The target is a low affinity immunoglobulin epsilon Fc receptor-like protein from the European flat oyster, Ostrea edulis. The site on it combines one face of a helix with several neighbouring loops, and the binder was a miniprotein of 78 residues.

Target sequence: MSGSNSGIGSRIEIPFVHQNGCSIGFVQFLDKCYFFSHTTASWAQAGATCQQFHTKLAEPRTDGELNFLTSHSQSTGKKYWIGISDILEEHRWIYSSDMGEITVNNFSPGEPTAYTKENCVAMYQTAHGKWVDAACTYTGFYFICEEIGGASNVDVIG

Starting binder sequence: FSPEARKEAERLIKELYEVAYELKAGKQYEKVKAKAKKLIAKVRSKNPKKYSEELVTAMGVLIVIILNMHLKKDLELQ

Structure prediction before any mutation:
């Protein structure tokens, strides 16, 4: 818990911008704001949760964004869903917000395993933050939300 | 799982795929948006226990993708 704000779920409706235009509880990198969840979910549940707050599962598109998310996820020691899937076409990894093919790739050695059941991507702390494909139904991963409109565009409270 | 339920889920998944690609193409957005809302409501009205986990998962993932594209597009049009 940070400061006088008791958490996202308490409906503290005053939009506070924390350092460079991100809502309270979000971490900024460049023009993007990220929220690292404190609960676990399936990929679809995580995606829906992000959507409730005008966010989406995080989509690292540059090496800088990839390195930032990897570093931060390692510091928490947790495993996180990100917004990448091959559900539409096996072996074709796309971002969930525009169906565009990924522009950075951080799969761990031996990943992706190429099984049709493992259509969603998570960052693994034990793989040094590298990506693994996993069953989208798995409920044991945390997740990262990314603000859709960027810094100061939309309040995280929504 | 019955063959009828499997075929129903596969048809719903095909419809979800089609809507996703229509949203990506960006033509007739308001018509495609209305179609997506009806389809998602129809899928959500089904009992997920009728279908295999794989089929339920595909529907859920596709709905997230569709809603992401819808939300992004609405923000761009405002």
């Amino acid at each position: 818990m940070s400061g006088s704000n008791s958490g996202i779920g308490s409906r503290i409706e005053i939009p506070f911008v924390h350092q460079n235009g991100c809502s309270i509880g979000f971490v900024q990198f460049l023009d993007k704001c990220y929220f690292f969840s404190h609960t676990t979910a399936s990929w679809a549940q995580a995606g829906a949760t992000c959507q409730q707050f005008h966010t989406k599962l995080a989509e690292p598109r540059t090496d800088g964004e990839l390195n930032f998310l990897t570093s931060h996820s390692q510091s928490t020691g947790k495993k996180y869903w990100i917004g990448i899937s091959d559900i539409l076409e096996e072996h074709r990894w796309i971002y969930s917000s525009d169906m565009g093919e990924i522009t950075v790739n951080n799969f761990s050695p031996g990943e992706p395993t190429a099984y049709t059941k493992e259509n969603c991507v998570a960052m693994y702390q034990t793989a040094h933050g590298k990506w693994v494909d996993a069953a989208c139904t798995y409920t044991g991963f945390y997740f990262i939300c990314e603000e859709i409109g960027g810094a100061s565009n939309v309040d995280v409270i929504g | 799982f019955s063959p009828e339920a499997r075929k129903e889920a596969e048809r719903l998944i095909k419809e979800l795929y089609e809507v996703a690609y229509e949203l990506k193409a960006g033509k007739q957005y308001e018509k495609v948006k209305a179609k997506a809302k009806k389809l998602i409501a129809k899928v959500r009205s089904k009992n997920p226990k009728k279908y295999s986990e794989e089929l339920v998962t595909a529907m859920g993932v596709l709905i997230v993708i569709i809603l992401n594209m819808h939300l992004k597009k609405d923000l761009e049009l405002q």

At the start, the binder's third helix supplied most of the interface, running from target C136 and T137, past W43 and Q51, to the S96–M99 loop and I148. Its first helix added contacts with target L88 and the D98–M99 end of that loop. All structures and outcomes here were computed, so each verdict reflects a prediction about the interface and not a measured affinity.

## Round 1: Y17K

Y17K improved predicted binding and became part of the working design. The tyrosine, on the binder's first helix, had rested against target L88, and lysine kept that contact. Its flexible hydrocarbon stem may fit beside a leucine more easily than a rigid ring, while leaving the charged tip in water, though the contacts alone do not explain the gain.

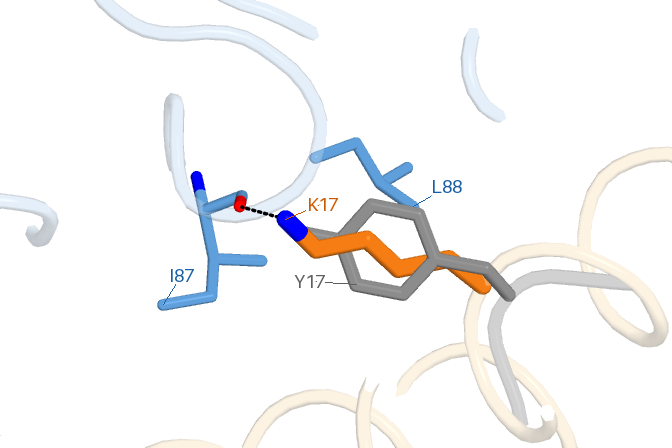
Y17K beside target I87 and L88, with the old side chain in gray, the new one in orange and target residues in blue. Here and below, any dashes link polar atoms that lie close in one sampled model; the text counts only contacts that most of the models share.

## Round 2: V64E

With V64E, the binder was far less likely to bind, by the model. This third-helix valine had nestled against target W43, A44 and G47, with its backbone hydrogen-bonded to Q51. The variant could not be placed reliably, so its contacts are unknown. Burying a negative charge against such a nonpolar patch is a likely cause.

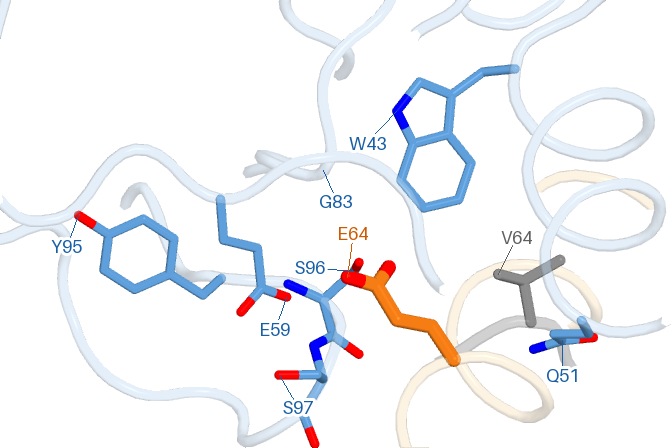
V64E overlaid on the earlier design's pose, with target residues including W43, Q51 and S96.

## Round 3: T57Q

Predicted binding was essentially unchanged by T57Q, and threonine stayed. On the third helix, it had touched target C136 and T137, whereas glutamine kept only T137. The C136 contact from this position therefore seemed dispensable, at least with another polar side chain in place.

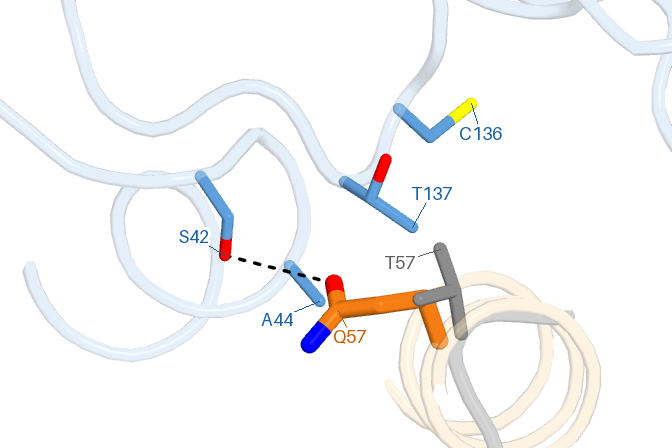
T57Q with target S42, A44, C136 and T137.

## Round 4: A58K

A58K scored about level with the working design and was not kept. The alanine, also on the third helix, only grazed target I87, while the longer lysine lay against it. There was evidently room for a flexible chain, but the fuller contact brought no predicted benefit.

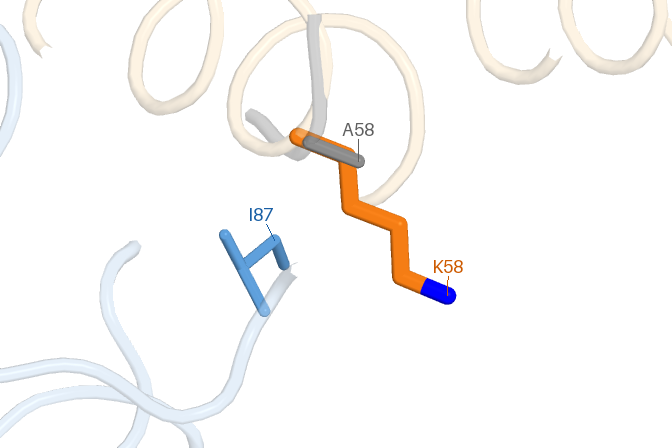
A58K next to target I87.

## Round 5: I65Y

I65Y came out neither ahead nor behind in the prediction. Isoleucine had reached from the third helix to target S96 and M99. Tyrosine kept both, added W43, S85, I87, I94 and Y95, and hydrogen-bonded to the S85 side chain and the backbones of S85 and I94.

Nearby contacts shifted too, with binder A20 losing target M99. The cost of accommodating the ring and stripping water from its hydroxyl may have cancelled the gains. Isoleucine stayed.

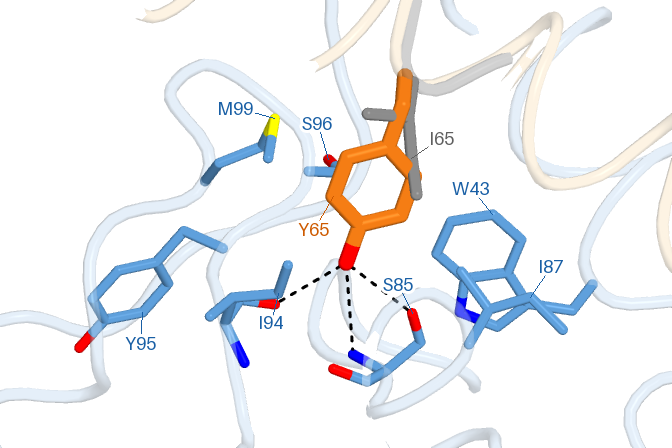
I65Y among target W43, S85, I87, I94, Y95, S96 and M99.

## Round 6: T57L

T57L reduced predicted binding. Leucine met the same target residues as threonine, C136 and T137, so the contacts offer no clear explanation. Since glutamine had been tolerated, this binder position may prefer a side chain with a polar group to a purely greasy one.

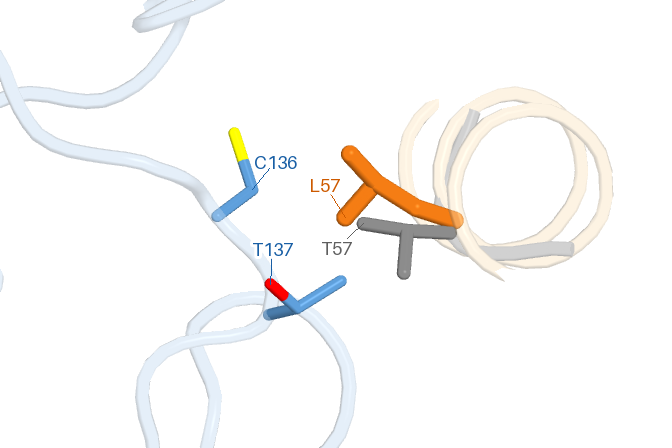
T57L beside target C136 and T137.

## Round 7: I65Q

The I65Q variant scored below the working design. Glutamine stayed against target S96 and hydrogen-bonded to its backbone, but exchanged M99 for L88. Binder A20 also lost target M99, and binder N68 lost its packing and backbone hydrogen bond with target S96. Isoleucine and tyrosine both offered M99 a substantial nonpolar surface, which a new hydrogen bond apparently could not replace.

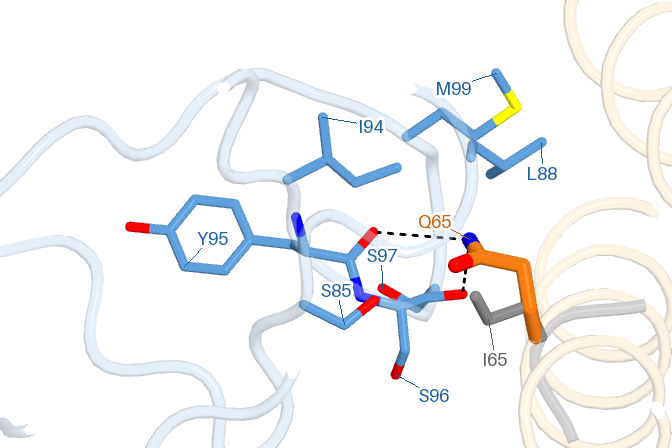
I65Q with nearby target residues, including L88, S96 and M99.

## Round 8: A58F

A58F was predicted to destabilize the complex. Phenylalanine made fuller contact with target I87 than alanine had, but binder L62 lost I87 and binder N68 no longer sat snugly against target S96. Lysine had reached I87 without these losses, suggesting that a rigid ring crowded its neighbours where a flexible chain could bend away.

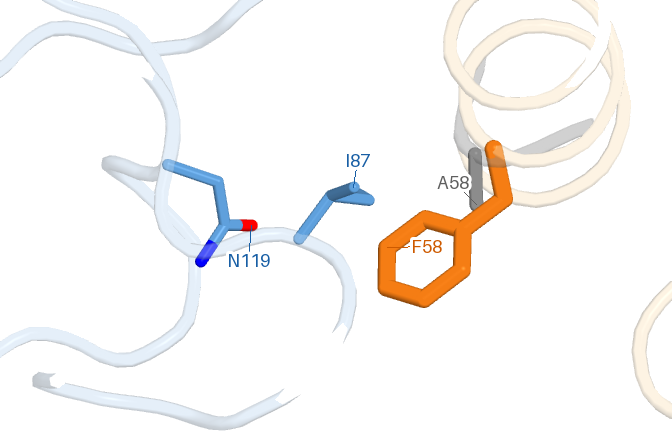
A58F near target I87 and N119.

## Round 9: M69E

Predicted binding fell sharply with M69E. The third-helix methionine had lain across target D98 and M99, while glutamate only brushed S97. The salt bridge between binder K72 and target D98 also disappeared. Repulsion between the new carboxylate and D98, together with the loss of nonpolar contact, is a plausible explanation.

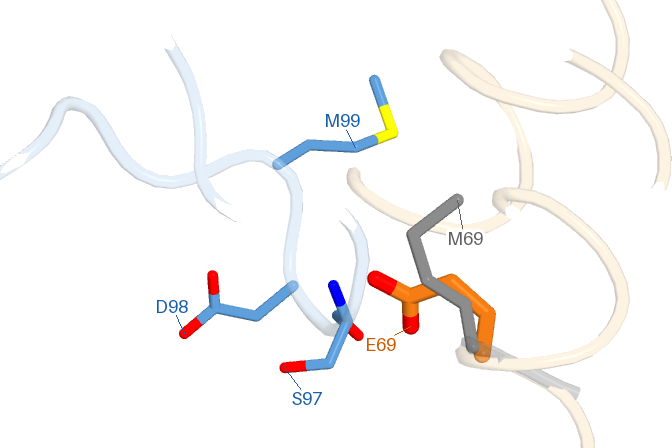
M69E alongside target S97, D98 and M99.

## Round 10: M69I

M69I made no appreciable difference to predicted binding, and methionine was retained. Isoleucine gave up the contact with target D98 but kept M99, and the salt bridge from binder K72 survived. Set beside the glutamate result, this suggests that an uncharged, hydrophobic partner for M99 mattered more than methionine's exact shape.

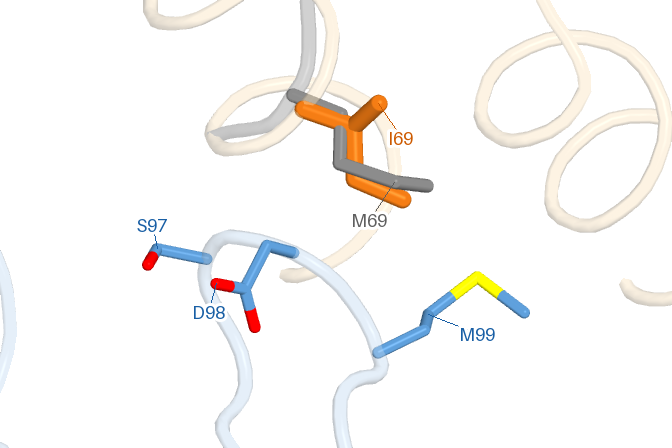
M69I alongside target S97, D98 and M99.

## Round 11: K17G

K17G came out behind in the prediction, so lysine stayed. With no side chain, the position scarcely reached target L88, and binder N68 lost its packing and backbone hydrogen bond with target S96. Glycine also tends to loosen helices, so it may have cost both a useful contact and some rigidity in the binder.

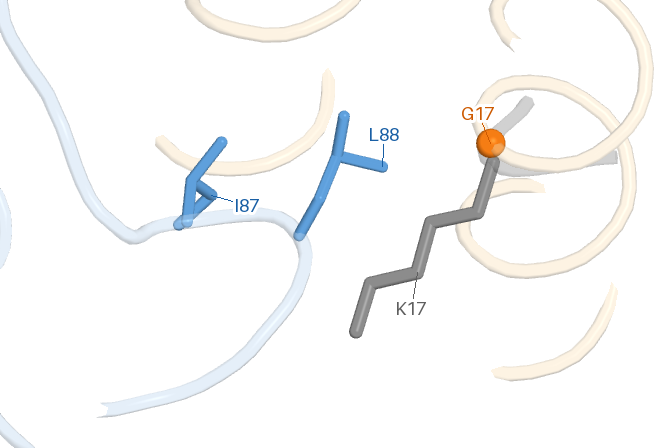
K17G beside target I87 and L88.

## Round 12: A20F

A20F scored far below the working design. The small first-helix alanine had touched target M99, and phenylalanine reached both M99 and L88. Meanwhile, binder L62 lost target I87, binder I65 lost target M99, and binder N68 lost its hydrogen bond to the target S96 backbone. The ring probably took up space that the third helix needed to seat itself.

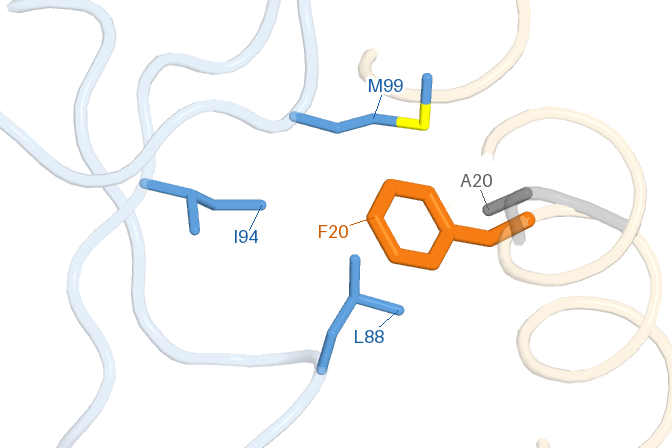
A20F with target L88, I94 and M99.

## Round 13: H70I

H70I made the binder more likely to bind, by the model, and joined Y17K in the working design. Neither histidine nor isoleucine at this third-helix position made a consistent contact with the target, so the interface does not explain the result. An indirect effect on the binder's own packing is possible, but remains a guess.

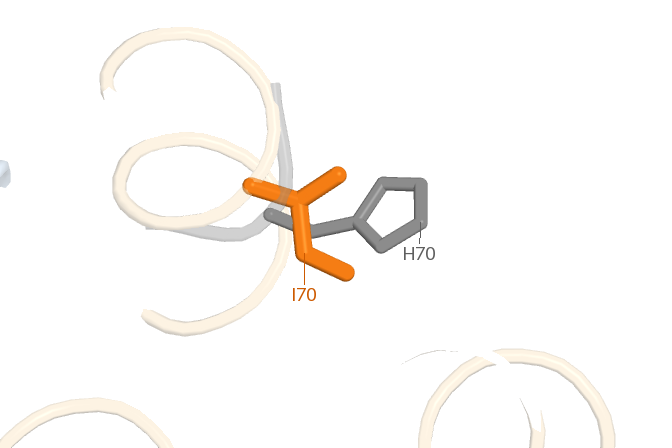
H70I on the binder, with no target residue close enough to be drawn.

## Round 14: L71K

L71K left predicted binding about where it was and was not adopted. Leucine, late in the third helix, had leaned on target Q51 and I148. Lysine only skimmed H54 and I148, while binder Y21 gained contact with target L88. The leucine's contacts seemed to contribute little, or were offset by that shift.

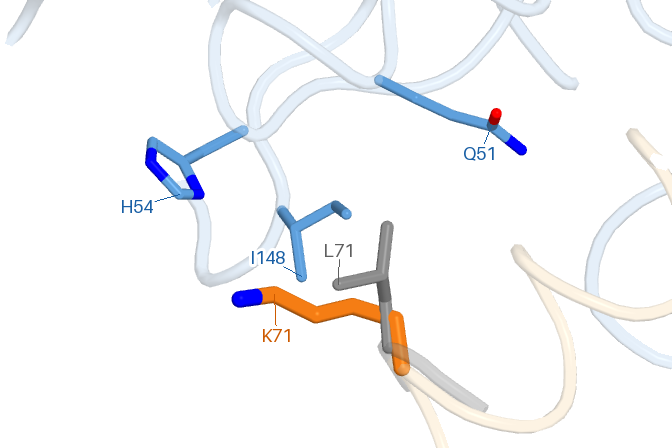
L71K near target Q51, H54 and I148.

## Round 15: V64Q

Predicted binding was reduced by V64Q. Glutamine kept target A44 and G47, added A48 and hydrogen-bonded to Q51, but lost the valine's contact with W43. Binder N68 also lost its hydrogen bonds to target Q51 and the S96 backbone, and new contacts elsewhere, including those with target L88, did not compensate.

Both polar replacements for valine thus fell behind, the neutral one by less. That pattern fits a patch that prefers a compact hydrophobic group and is especially hostile to a buried carboxylate.

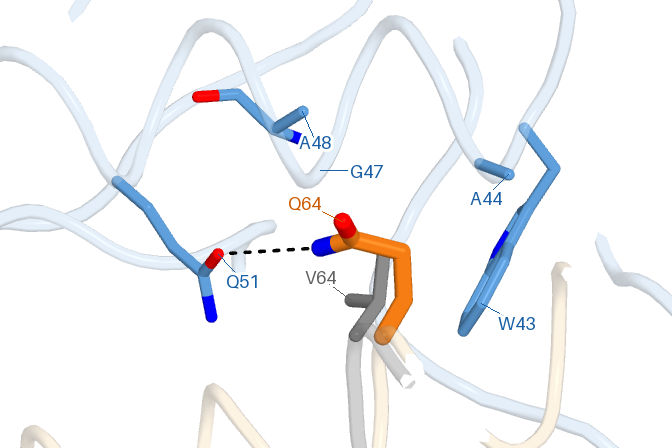
V64Q against target W43, A44, G47, A48 and Q51.

## Round 16: G60A

The G60A variant was about as likely to bind as the working design, by the model, and glycine stayed. Both residues made only glancing contact with target A44. Alanine generally suits a helix better, but the extra methyl group on the third helix added no real interface.

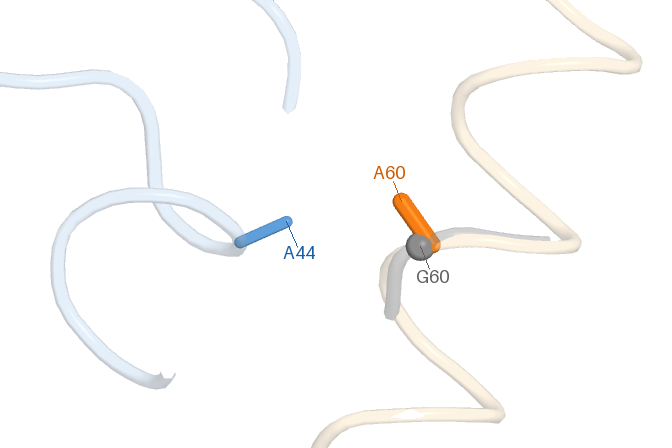
G60A next to target A44.

## Round 17: L71A

L71A scored on a par with the working design and was not carried forward. Alanine lost target Q51 and hardly reached I148, supporting the idea that leucine was dispensable here. Binder M69 and K72 gained contact with target S97, while binder N68 lost its hydrogen bond to the target S96 backbone. Losing that bond alone therefore probably does not explain the earlier setbacks.

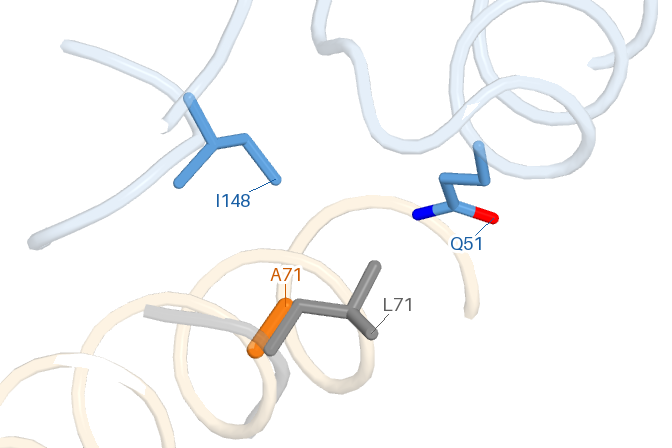
L71A near target Q51 and I148.

## Round 18: N68W

N68W was predicted to destabilize the complex severely. From the third helix, asparagine had linked the target's helix and loop, hydrogen-bonding to Q51 and to both the side chain and backbone of S96. Tryptophan lay against target Q51, K56 and S97 without those bonds, and binder L71 lost Q51. A small amide can donate and accept hydrogen bonds in a tight space, a role the bulky indole apparently could not fill.

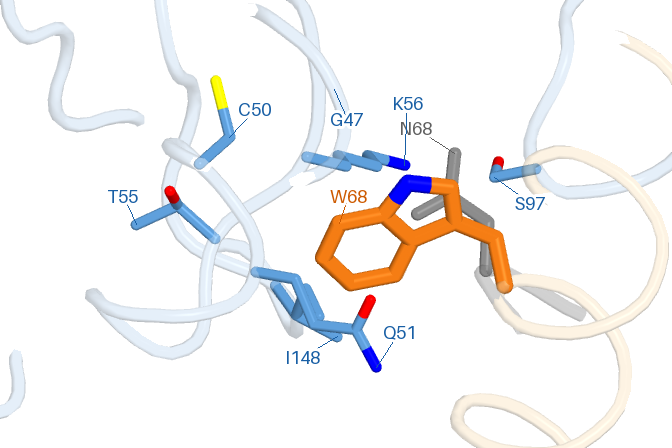
N68W among target residues including Q51, K56, S97 and I148.

## Round 19: T57W

T57W came out behind in the prediction, leaving threonine in place. Tryptophan kept target T137 and traded C136 for S42 and A44, while target L88 lost binder L62 and gained binder Y21. As with leucine, a larger hydrophobic residue did worse where glutamine had been neutral, consistent with a partly exposed position that prefers polarity.

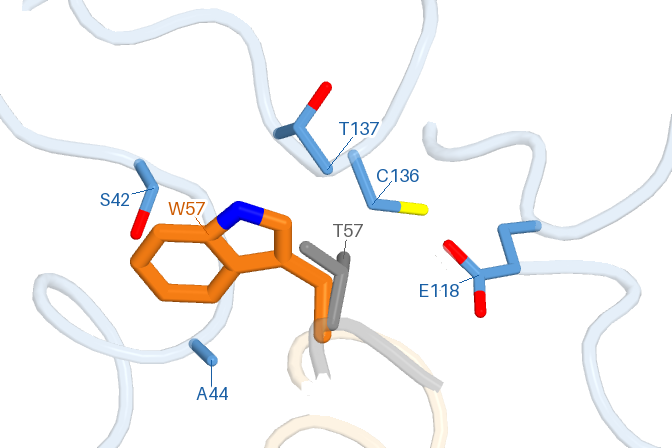
T57W with target S42, A44, E118, C136 and T137.

## The final design

The best design carried Y17K+H70I and scored far above the start, with a confidently predicted interface.

Final binder sequence: FSPEARKEAERLIKELKEVAYELKAGKQYEKVKAKAKKLIAKVRSKNPKKYSEELVTAMGVLIVIILNMILKKDLELQ

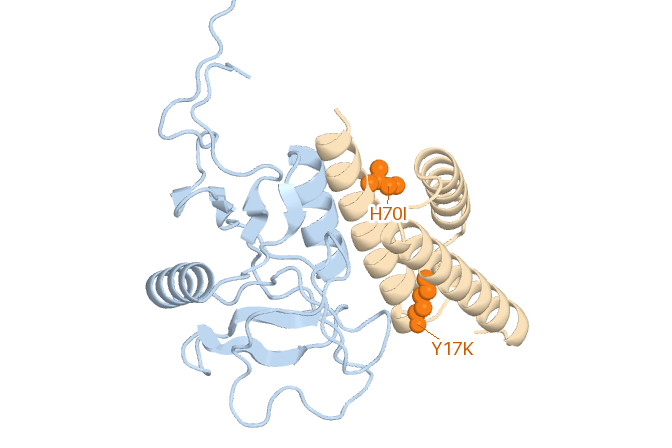
The final complex, with the target in pale blue, the binder in pale orange and the side chains that differ from the start as orange spheres.

## What this target wants from a binder

The predictions favor an interface centred on binder positions 64, 65, 68 and 69. Position 64 suited a compact hydrophobic valine against target W43, A44 and G47, and position 68 a small amide bridging target Q51 and S96. Target M99 was best met by nonpolar surface, from isoleucine or tyrosine at binder position 65 and methionine or isoleucine at 69. Beside them, binder K72 formed a salt bridge with target D98.

Around that centre, the predictions favor a binder with lysine at 17, a small residue at 20, a polar one at 57 and isoleucine over histidine at 70. Position 71 was forgiving, and 60 accepted alanine. They argue against glutamate at 64 or 69, glutamine at 64 or 65, glycine at 17, leucine at 57, and bulky rings at 20, 57, 58 or 68, even where a ring reaches more of the target.